A binder for the antirepressor protein Cro from Escherichia coli faced a chemically mixed site, where nonpolar side chains lay among basic residues, acidic residues and exposed backbone. It had to cover the nonpolar parts without leaving the polar groups cut off from both water and a partner. Nothing here was measured in an experiment, and all structures and binding effects came from computation.

Target sequence: MNDHVKKRVAGKFSQRELAMLMSTKQQSVSRWFNSKFPASRVLHLCQLMQWEVTPHELRPDIYPNPTDGLPCGNKCMSNESLAVNNDIHS

Starting minibinder sequence: NNGEEEEEAEEEASLEKIYAKILQPSQIHLLMRLGEVYMRTANRDPEDARDIAMTYRIHARVLARLLQ

The two are predicted to dock like this:
Amino acid sequence: MNDHVKKRVAGKFSQRELAMLMSTKQQSVSRWFNSKFPASRVLHLCQLMQWEVTPHELRPDIYPNPTDGLPCGNKCMSNESLAVNNDIHS
Amino acid sequence: NNGEEEEEAEEEASLEKIYAKILQPSQIHLLMRLGEVYMRTANRDPEDARDIAMTYRIHARVLARLLQ
């Protein structure tokens, strides 16, 4: 995991908190932070981070464009209603 | 051995539910990308390749349902 991405994630969640939220062991989260982030968890972490971290930032080899994997079809720049089709519900 | 395979299958099913809420039909190109990365990774990093293969299966299943 990239150092500045790691800082942003750690600023929001501890590794213990991430393990609970992602239904996994803390030792797995520690391994993810110290090595290549697992492809299967990219979108889940991005969702937990409210898209402040993007799939491109976690795995640029899989998501070469900055908008790859984002829930918005065209332009998804961390605006309001990022992951919501309906603006009525939160 | 049998417990590990069941845990991975349960993990895959859980992730599939999350991915069903996030993936969109316009992201069908990610399947080809996942396949390409898998092929490049399989010999160099087998653990990562296994995880990419799971990710591929999840994307394929979710996108196939969305595109029906």

The 68-residue binder had three helices. Helix 1 lay against the Cro helix carrying S40, R41, L43 and H44. Helix 2 followed the Cro loop that included D61, I62 and Y63, and helix 3 reached Cro K36, A39, S40 and R59. Each variant was built on and compared with the best design so far, called the reference.

The first variant combined Y19D and M54L. Binder Y19, in helix 1, had hydrogen-bonded to the backbone of Cro A39 and S40 and rested against Cro L43, while M54 in helix 3 only grazed Cro S40. The pair came out far behind in the prediction and was dropped. Binder L54 settled against Cro S40, but D19 found no lasting partner, the binder shifted, and its salt bridge to Cro R41 disappeared. A short, charged side chain probably suited the spot beside Cro L43 poorly, although the two mutations were not separated.

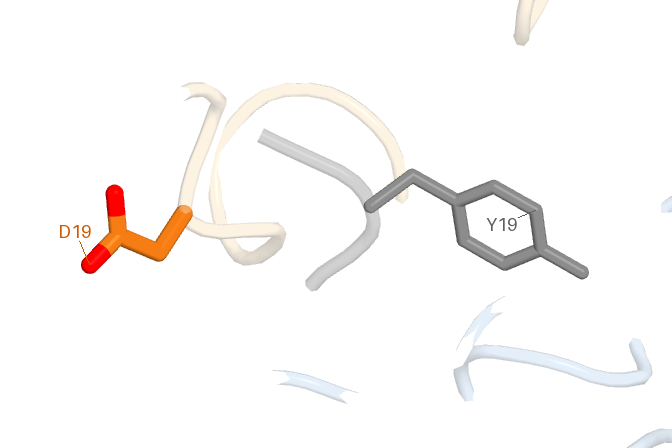
Y19D is shown with the old binder laid onto the new pose, the old side chain in gray and the new in orange; target residues, blue in the close-ups, are too distant to be drawn here. Each close-up shows one of several predicted models, with close polar atoms joined by dashes; the discussion ignores those that don't recur across predictions.

E11S shortened a helix 1 glutamate that had lain against Cro R41 and formed a salt bridge with it. Predicted binding was essentially unchanged, and the reference kept E11. The serine hardly reached the arginine, which suggested that the ion pair contributed little, as is common when water competes for both charges.

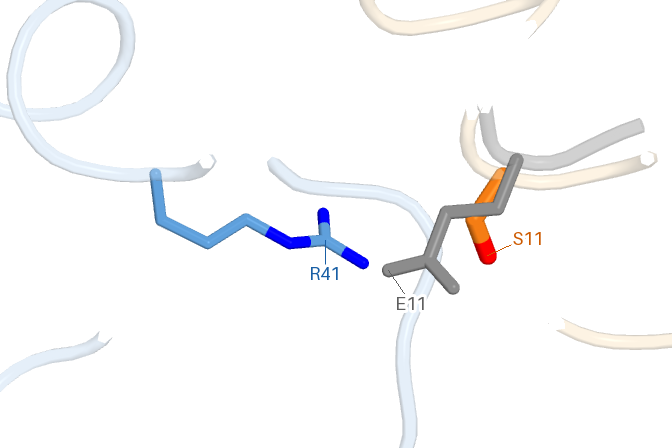
E11S is shown beside Cro R41.

Q27D placed an acid near the start of helix 2, where the glutamine had contacted Cro G69 and hydrogen-bonded to the backbone of Cro L70. This variant came out ahead in the prediction and became the reference. The aspartate lost that hydrogen bond and only brushed Cro G69, so its contacts did not explain the gain. Aspartate often stabilizes the first turn of a helix and may have helped the binder's own structure.

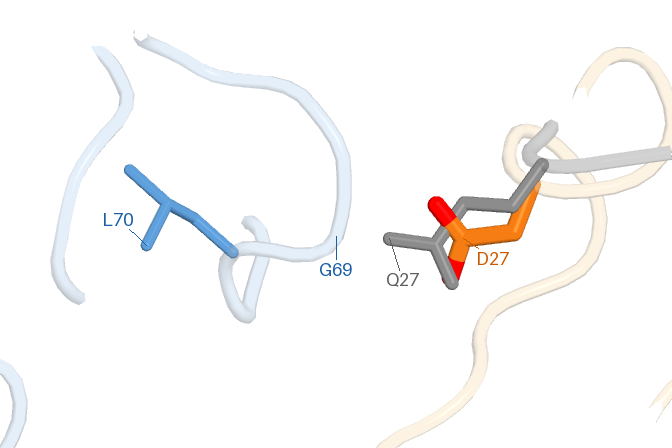
Q27D is shown with Cro G69 and L70.

L34A and A42K were made together in helix 2. In the reference, binder L34 made only glancing contact with Cro I62, and A42 had no regular partner on the target. The combination was predicted to strengthen binding, and both mutations were carried forward. Neither new residue engaged Cro more closely, but binder L23 now met Cro L43 and binder V37 met Cro D61. The smaller alanine may have let the helices settle differently, though neither mutation could be credited alone.

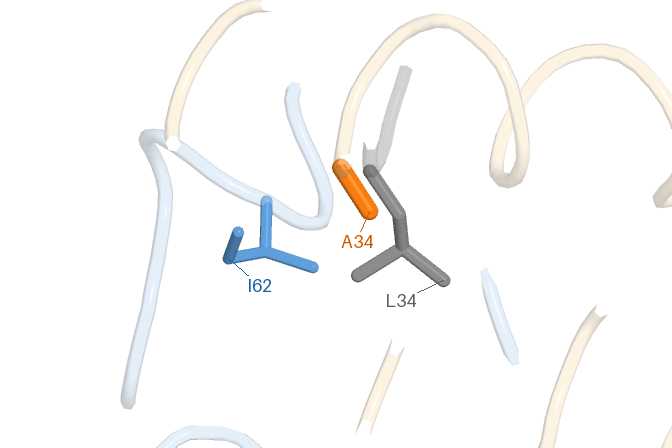
L34A is shown next to Cro I62.

I18Q put a polar amide in place of the helix 1 isoleucine that leaned on Cro H44. It fell behind in the prediction and was not kept. The glutamine stayed against the histidine and even added a hydrogen bond to it. That bond probably failed to repay the cost of stripping water from the amide and giving up a nonpolar surface.

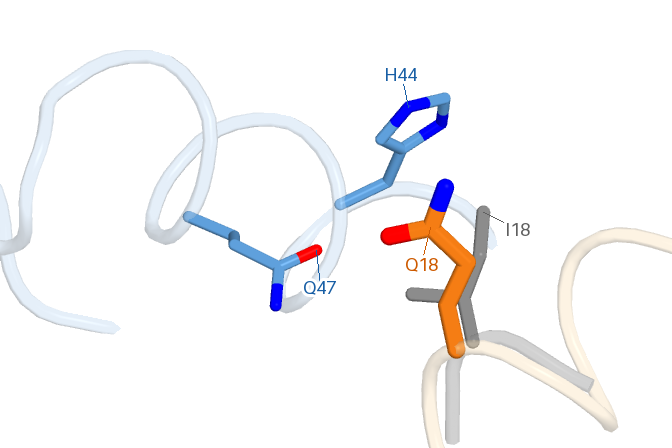
I18Q is shown with Cro H44 and Q47.

The next variant paired D45Q with I52L. Binder D45, in the loop before helix 3, had formed a salt bridge with Cro K36, and I52 in helix 3 had sat against Cro I62. Predicted binding weakened, so the reference stood. The leucine preserved the contact with Cro I62, whereas the glutamine scarcely met Cro K36. Loss of the charge pair was a plausible cause, but the altered branching at binder position 52 could also have mattered.

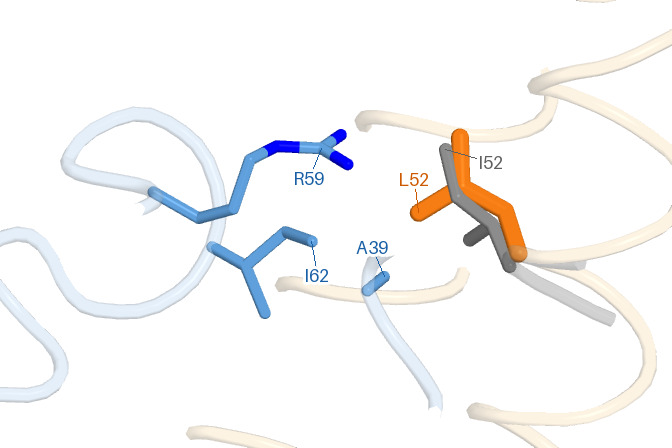
I52L is shown among Cro A39, R59 and I62.

D51G and I52T changed neighbours in helix 3. Binder D51 had nestled against Cro P38 and S40, hydrogen-bonding to the backbone of Cro A39 and S40 and to the serine side chain, while binder I52 contacted Cro I62. The variant came out about level in the prediction and was not adopted. Both new residues touched the target only lightly, but contacts appeared elsewhere, including binder L15 with Cro R41 and binder H29 with Cro D68. Either these compensated, or the aspartate's network was worth less than its appearance suggested.

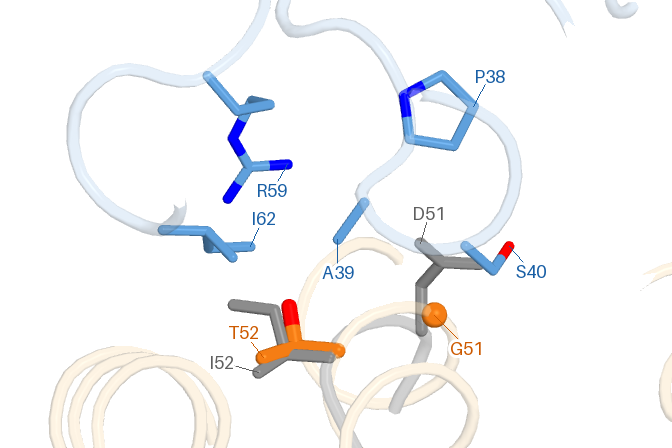
D51G and I52T are shown with Cro P38, A39, S40, R59 and I62.

D27S and D48Y replaced two binder acids: D27, which skimmed Cro G69, and D48 in helix 3, which formed salt bridges with Cro K36 and R59. Together they were predicted to weaken binding greatly and were discarded. The serine had no stable contact. The tyrosine lay against Cro K36 and hydrogen-bonded to Cro D61, but could not balance the two positive charges. Losing those bridges probably hurt, and removing D27 may have added to the damage.

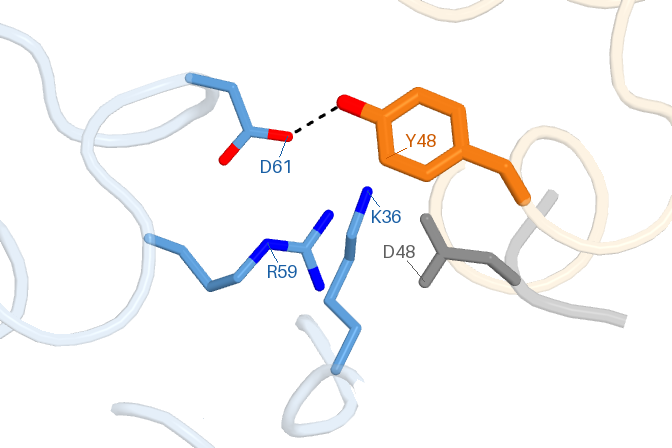
D48Y is shown with Cro K36, R59 and D61.

M39R introduced a positive charge at a helix 2 position with no persistent target contact. The prediction hardly moved, and M39 stayed. The arginine did not engage Cro either, consistent with a position outside the interface.

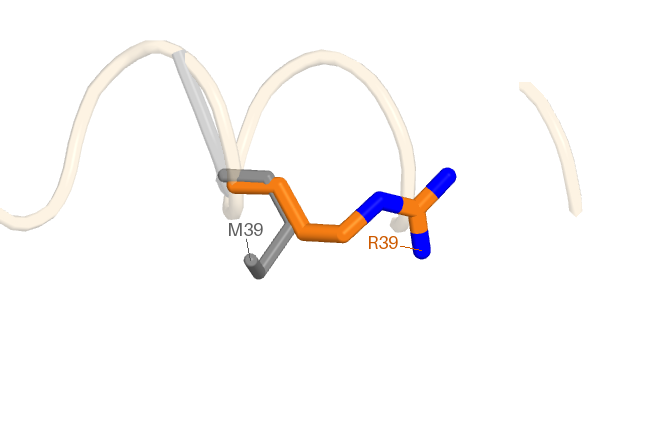
M39R is shown with no target residue near enough to be drawn.

D27Q restored the starting glutamine in place of the aspartate that brushed Cro G69. The reversal landed far behind in the prediction, so D27 remained. The glutamine hydrogen-bonded to the backbone of Cro G69 and L70, but binder L23 lost its contact with Cro L43, binder L30 lost Cro D68, and binder D48 sat close to the like-charged Cro D61. The local bonds may have come at the expense of the wider fit.

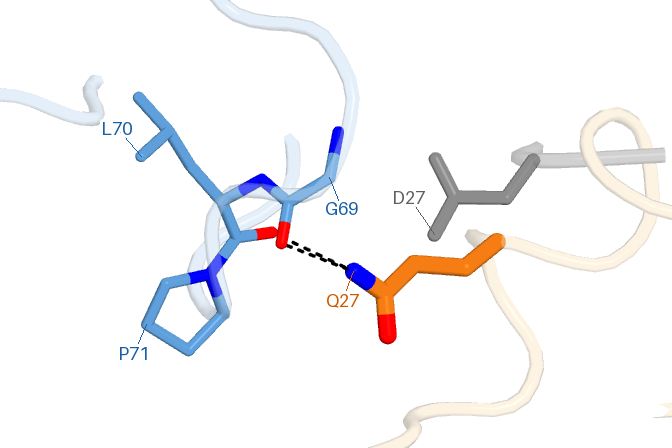
D27Q is shown with Cro G69, L70 and P71.

A34D added a carboxylate where the binder's alanine just reached Cro I62. Predicted binding was much weaker, and the mutation was rejected. No reliable arrangement of the complex emerged, so new contacts could not be read. A charge beside that nonpolar isoleucine, in a spot that had accepted leucine and alanine, was probably costly to bury.

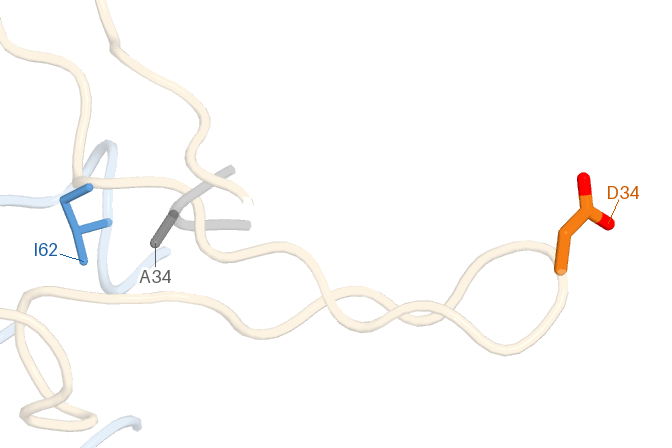
A34D is shown near Cro I62, with the variant laid onto the earlier design's pose.

L30Q and R33E altered the face of helix 2 along the target loop. Binder L30 had rested on Cro Y63 and D68, and binder R33 had stretched across Cro D61, I62 and P64. The prediction put this variant far behind, and it was set aside. The glutamine kept the leucine's partners and added a hydrogen bond to Cro D68, while the glutamate retained only Cro P64. Charge reversal beside an acidic loop and poorer nonpolar cover for Cro Y63 were both plausible causes.

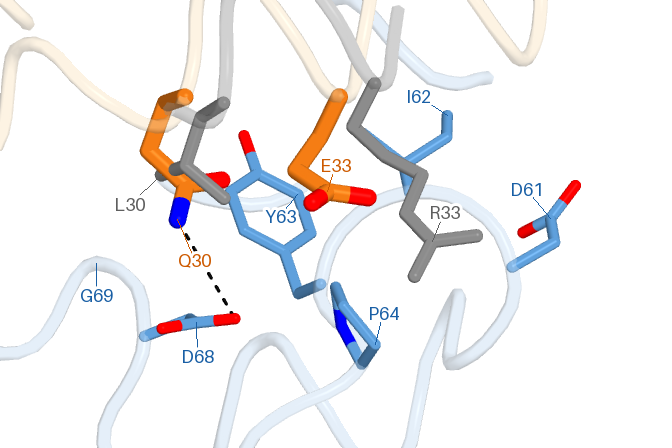
L30Q and R33E are shown against Cro D61, I62, Y63, P64, D68 and G69.

H29D replaced a helix 2 histidine that hydrogen-bonded to Cro D68. It was predicted to weaken binding and was not retained. The new aspartate held no target contact, probably because a hydrogen-bond donor had given way to a charge that Cro D68 repelled.

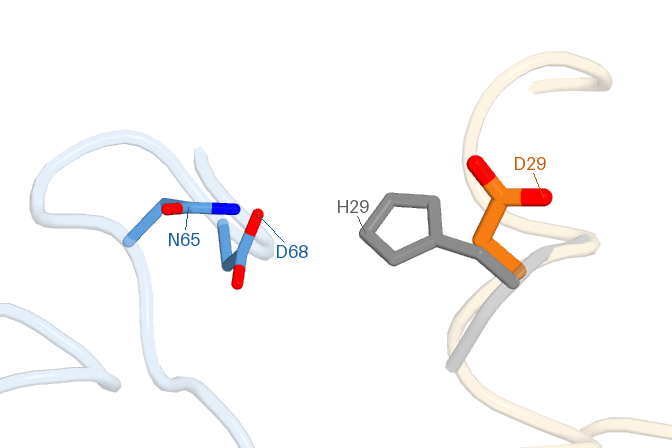
H29D is shown with Cro N65 and D68.

Y19Q exchanged the helix 1 tyrosine that contacted Cro L43 and bonded to the backbone of Cro A39 and S40. The variant moved ahead in the prediction and became the new reference. Glutamine kept the contact with Cro L43 and the backbone bond to Cro S40, and binder L15 regained contact with Cro R41. The aromatic ring thus appeared dispensable. A neutral, flexible amide may have fitted more easily, while offering reach and a hydrogen-bond donor that the earlier aspartate lacked.

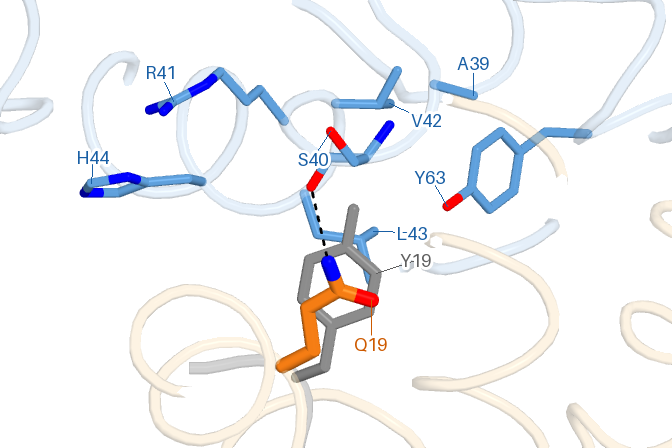
Y19Q is shown with Cro A39 through H44 and Y63.

D27E and R33K each preserved a charge while changing its carrier. Binder D27 had lightly touched Cro G69, and binder R33 had covered Cro D61, I62 and P64. Predicted binding dropped sharply, and neither mutation was kept. The binder could not be placed with confidence, leaving no contacts to explain the loss. Glutamate may have shared glutamine's drawback of extra length at position 27, or lysine may have been a poor substitute for arginine's broad, flat end.

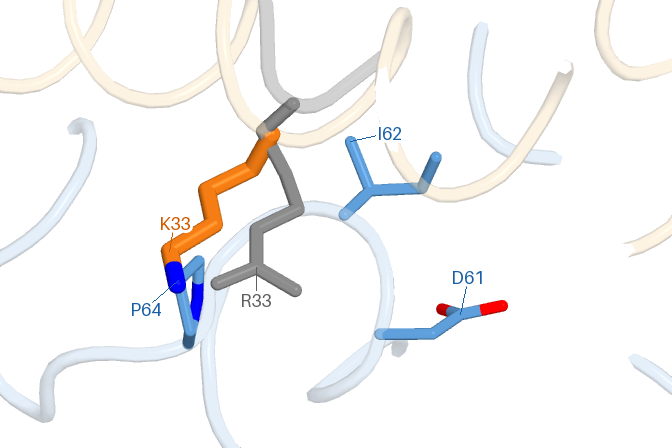
R33K is shown with Cro D61, I62 and P64, with the variant laid onto the earlier design's pose.

D45E added one methylene to the binder's loop acid that paired with Cro K36. This came out far behind in the prediction, and the reference was unchanged. The bound geometry became uncertain, so the cause was not visible. Charge alone was evidently insufficient, and the loop may have depended on aspartate's shorter shape, which would also fit the earlier variant containing D45Q.

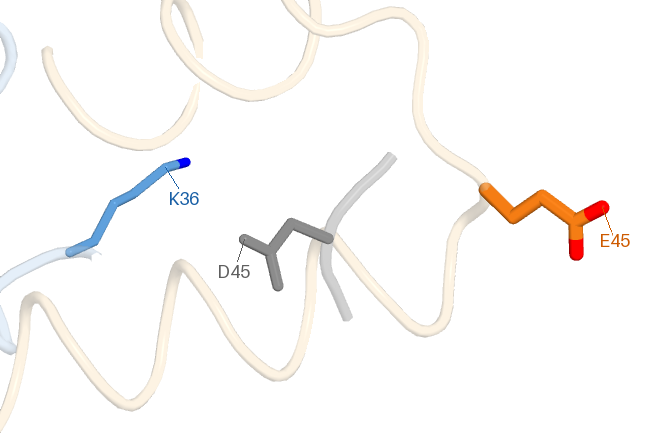
D45E is shown beside Cro K36, with the variant superimposed on the earlier design's pose.

H59F swapped a helix 3 histidine, which lay against Cro Y63, for a larger, nonpolar ring. It was predicted to weaken binding severely and was dropped. No dependable model of the complex resulted. The position may have needed histidine's smaller size or its polar nitrogens near the tyrosine.

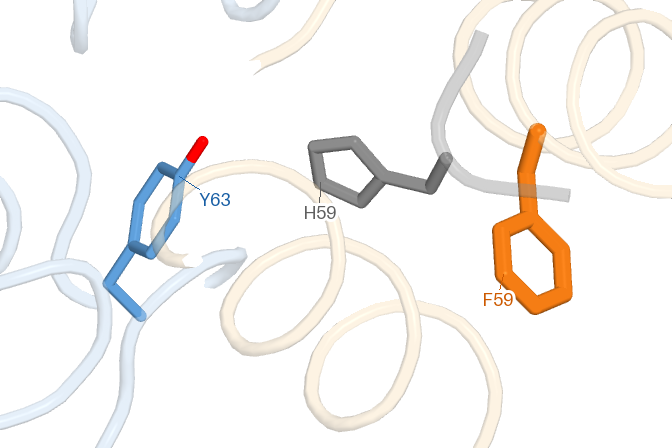
H59F is shown beside Cro Y63, with the variant placed in the earlier design's pose.

L30K put a lysine where the binder's leucine contacted Cro Y63 and D68. The variant trailed far behind in the prediction, and L30 stayed. Although lysine could in principle have paired with Cro D68, no convincing placement of the binder was found. Together with the variant containing L30Q, this suggested a need for a nonpolar side chain against Cro Y63.

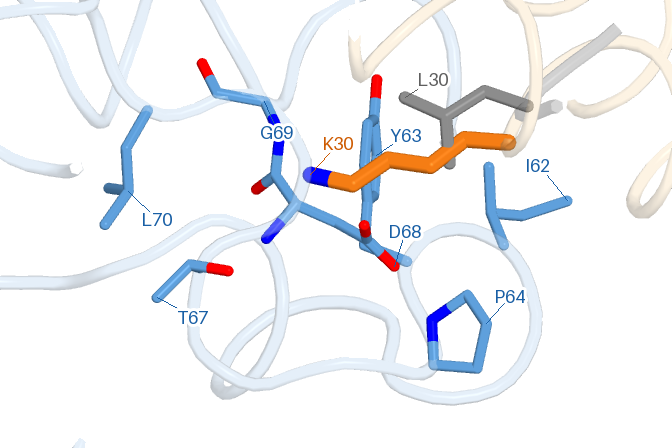
L30K is shown on the earlier design's pose, amid Cro loop residues including I62, Y63, P64 and D68.

V37I enlarged a helix 2 valine that sat against Cro D61 and I62. It made no appreciable difference to predicted binding, and V37 was retained. Isoleucine met the same partners, so the extra carbon seemed to be tolerated without adding anything useful.

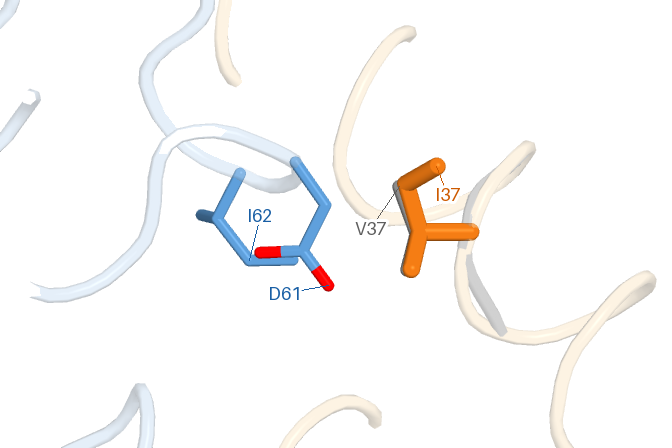
V37I is shown with Cro D61 and I62.

The best design overall was the reference established by Y19Q, which also carried Q27D, L34A and A42K. It came out far ahead of the starting design in the prediction, and its interface was modelled with confidence.

Final sequence: NNGEEEEEAEEEASLEKIQAKILQPSDIHLLMRAGEVYMRTKNRDPEDARDIAMTYRIHARVLARLLQ

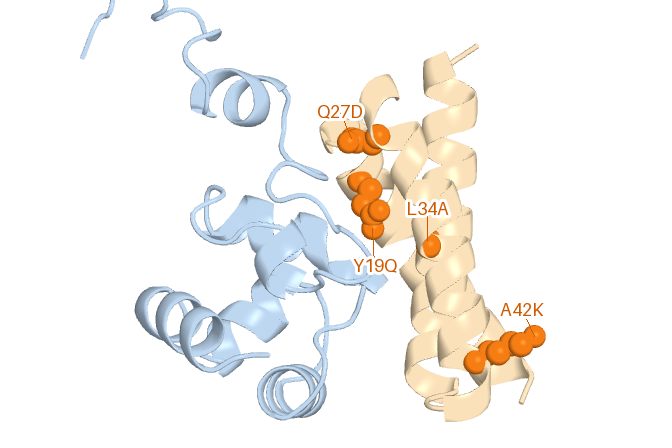
The whole final complex is shown with Cro in pale blue, the binder in pale orange and the side chains that differ from the start as orange spheres.

Against the Cro helix, the predictions favored nonpolar contact around a neutral hydrogen-bonding residue. Binder I18 covered Cro H44, and binder Q19 reached the backbone of Cro S40 while touching Cro L43. Binder L15, I22 and L23 completed this patch but were never varied. Along the Cro loop, the favored binder residues were leucine at 30 and histidine at 59 against Cro Y63, histidine at 29 for Cro D68, and valine or isoleucine at 37 beside Cro I62. Aspartate was preferred at binder position 45, facing Cro K36, and at 27, despite little contact there. Arginine at 33, alanine at 34 and an aspartate at 48 bridging Cro K36 and R59 also belonged to the favored set, though their advantage rested mainly on paired mutations. Binder positions 11 and 39, and 51 and 52 together, tolerated the changes tried.

The predictions argued against acids at binder positions 29 and 34, and probably at 19 and 33, against lysine at 30, and against giving up the acids facing Cro K36. They did not reward glutamine at 18 or 27 for its extra hydrogen bonding, and they strongly disfavored the seemingly conservative D45E and H59F, suggesting that this site asked for the right side-chain shape as well as the right charge.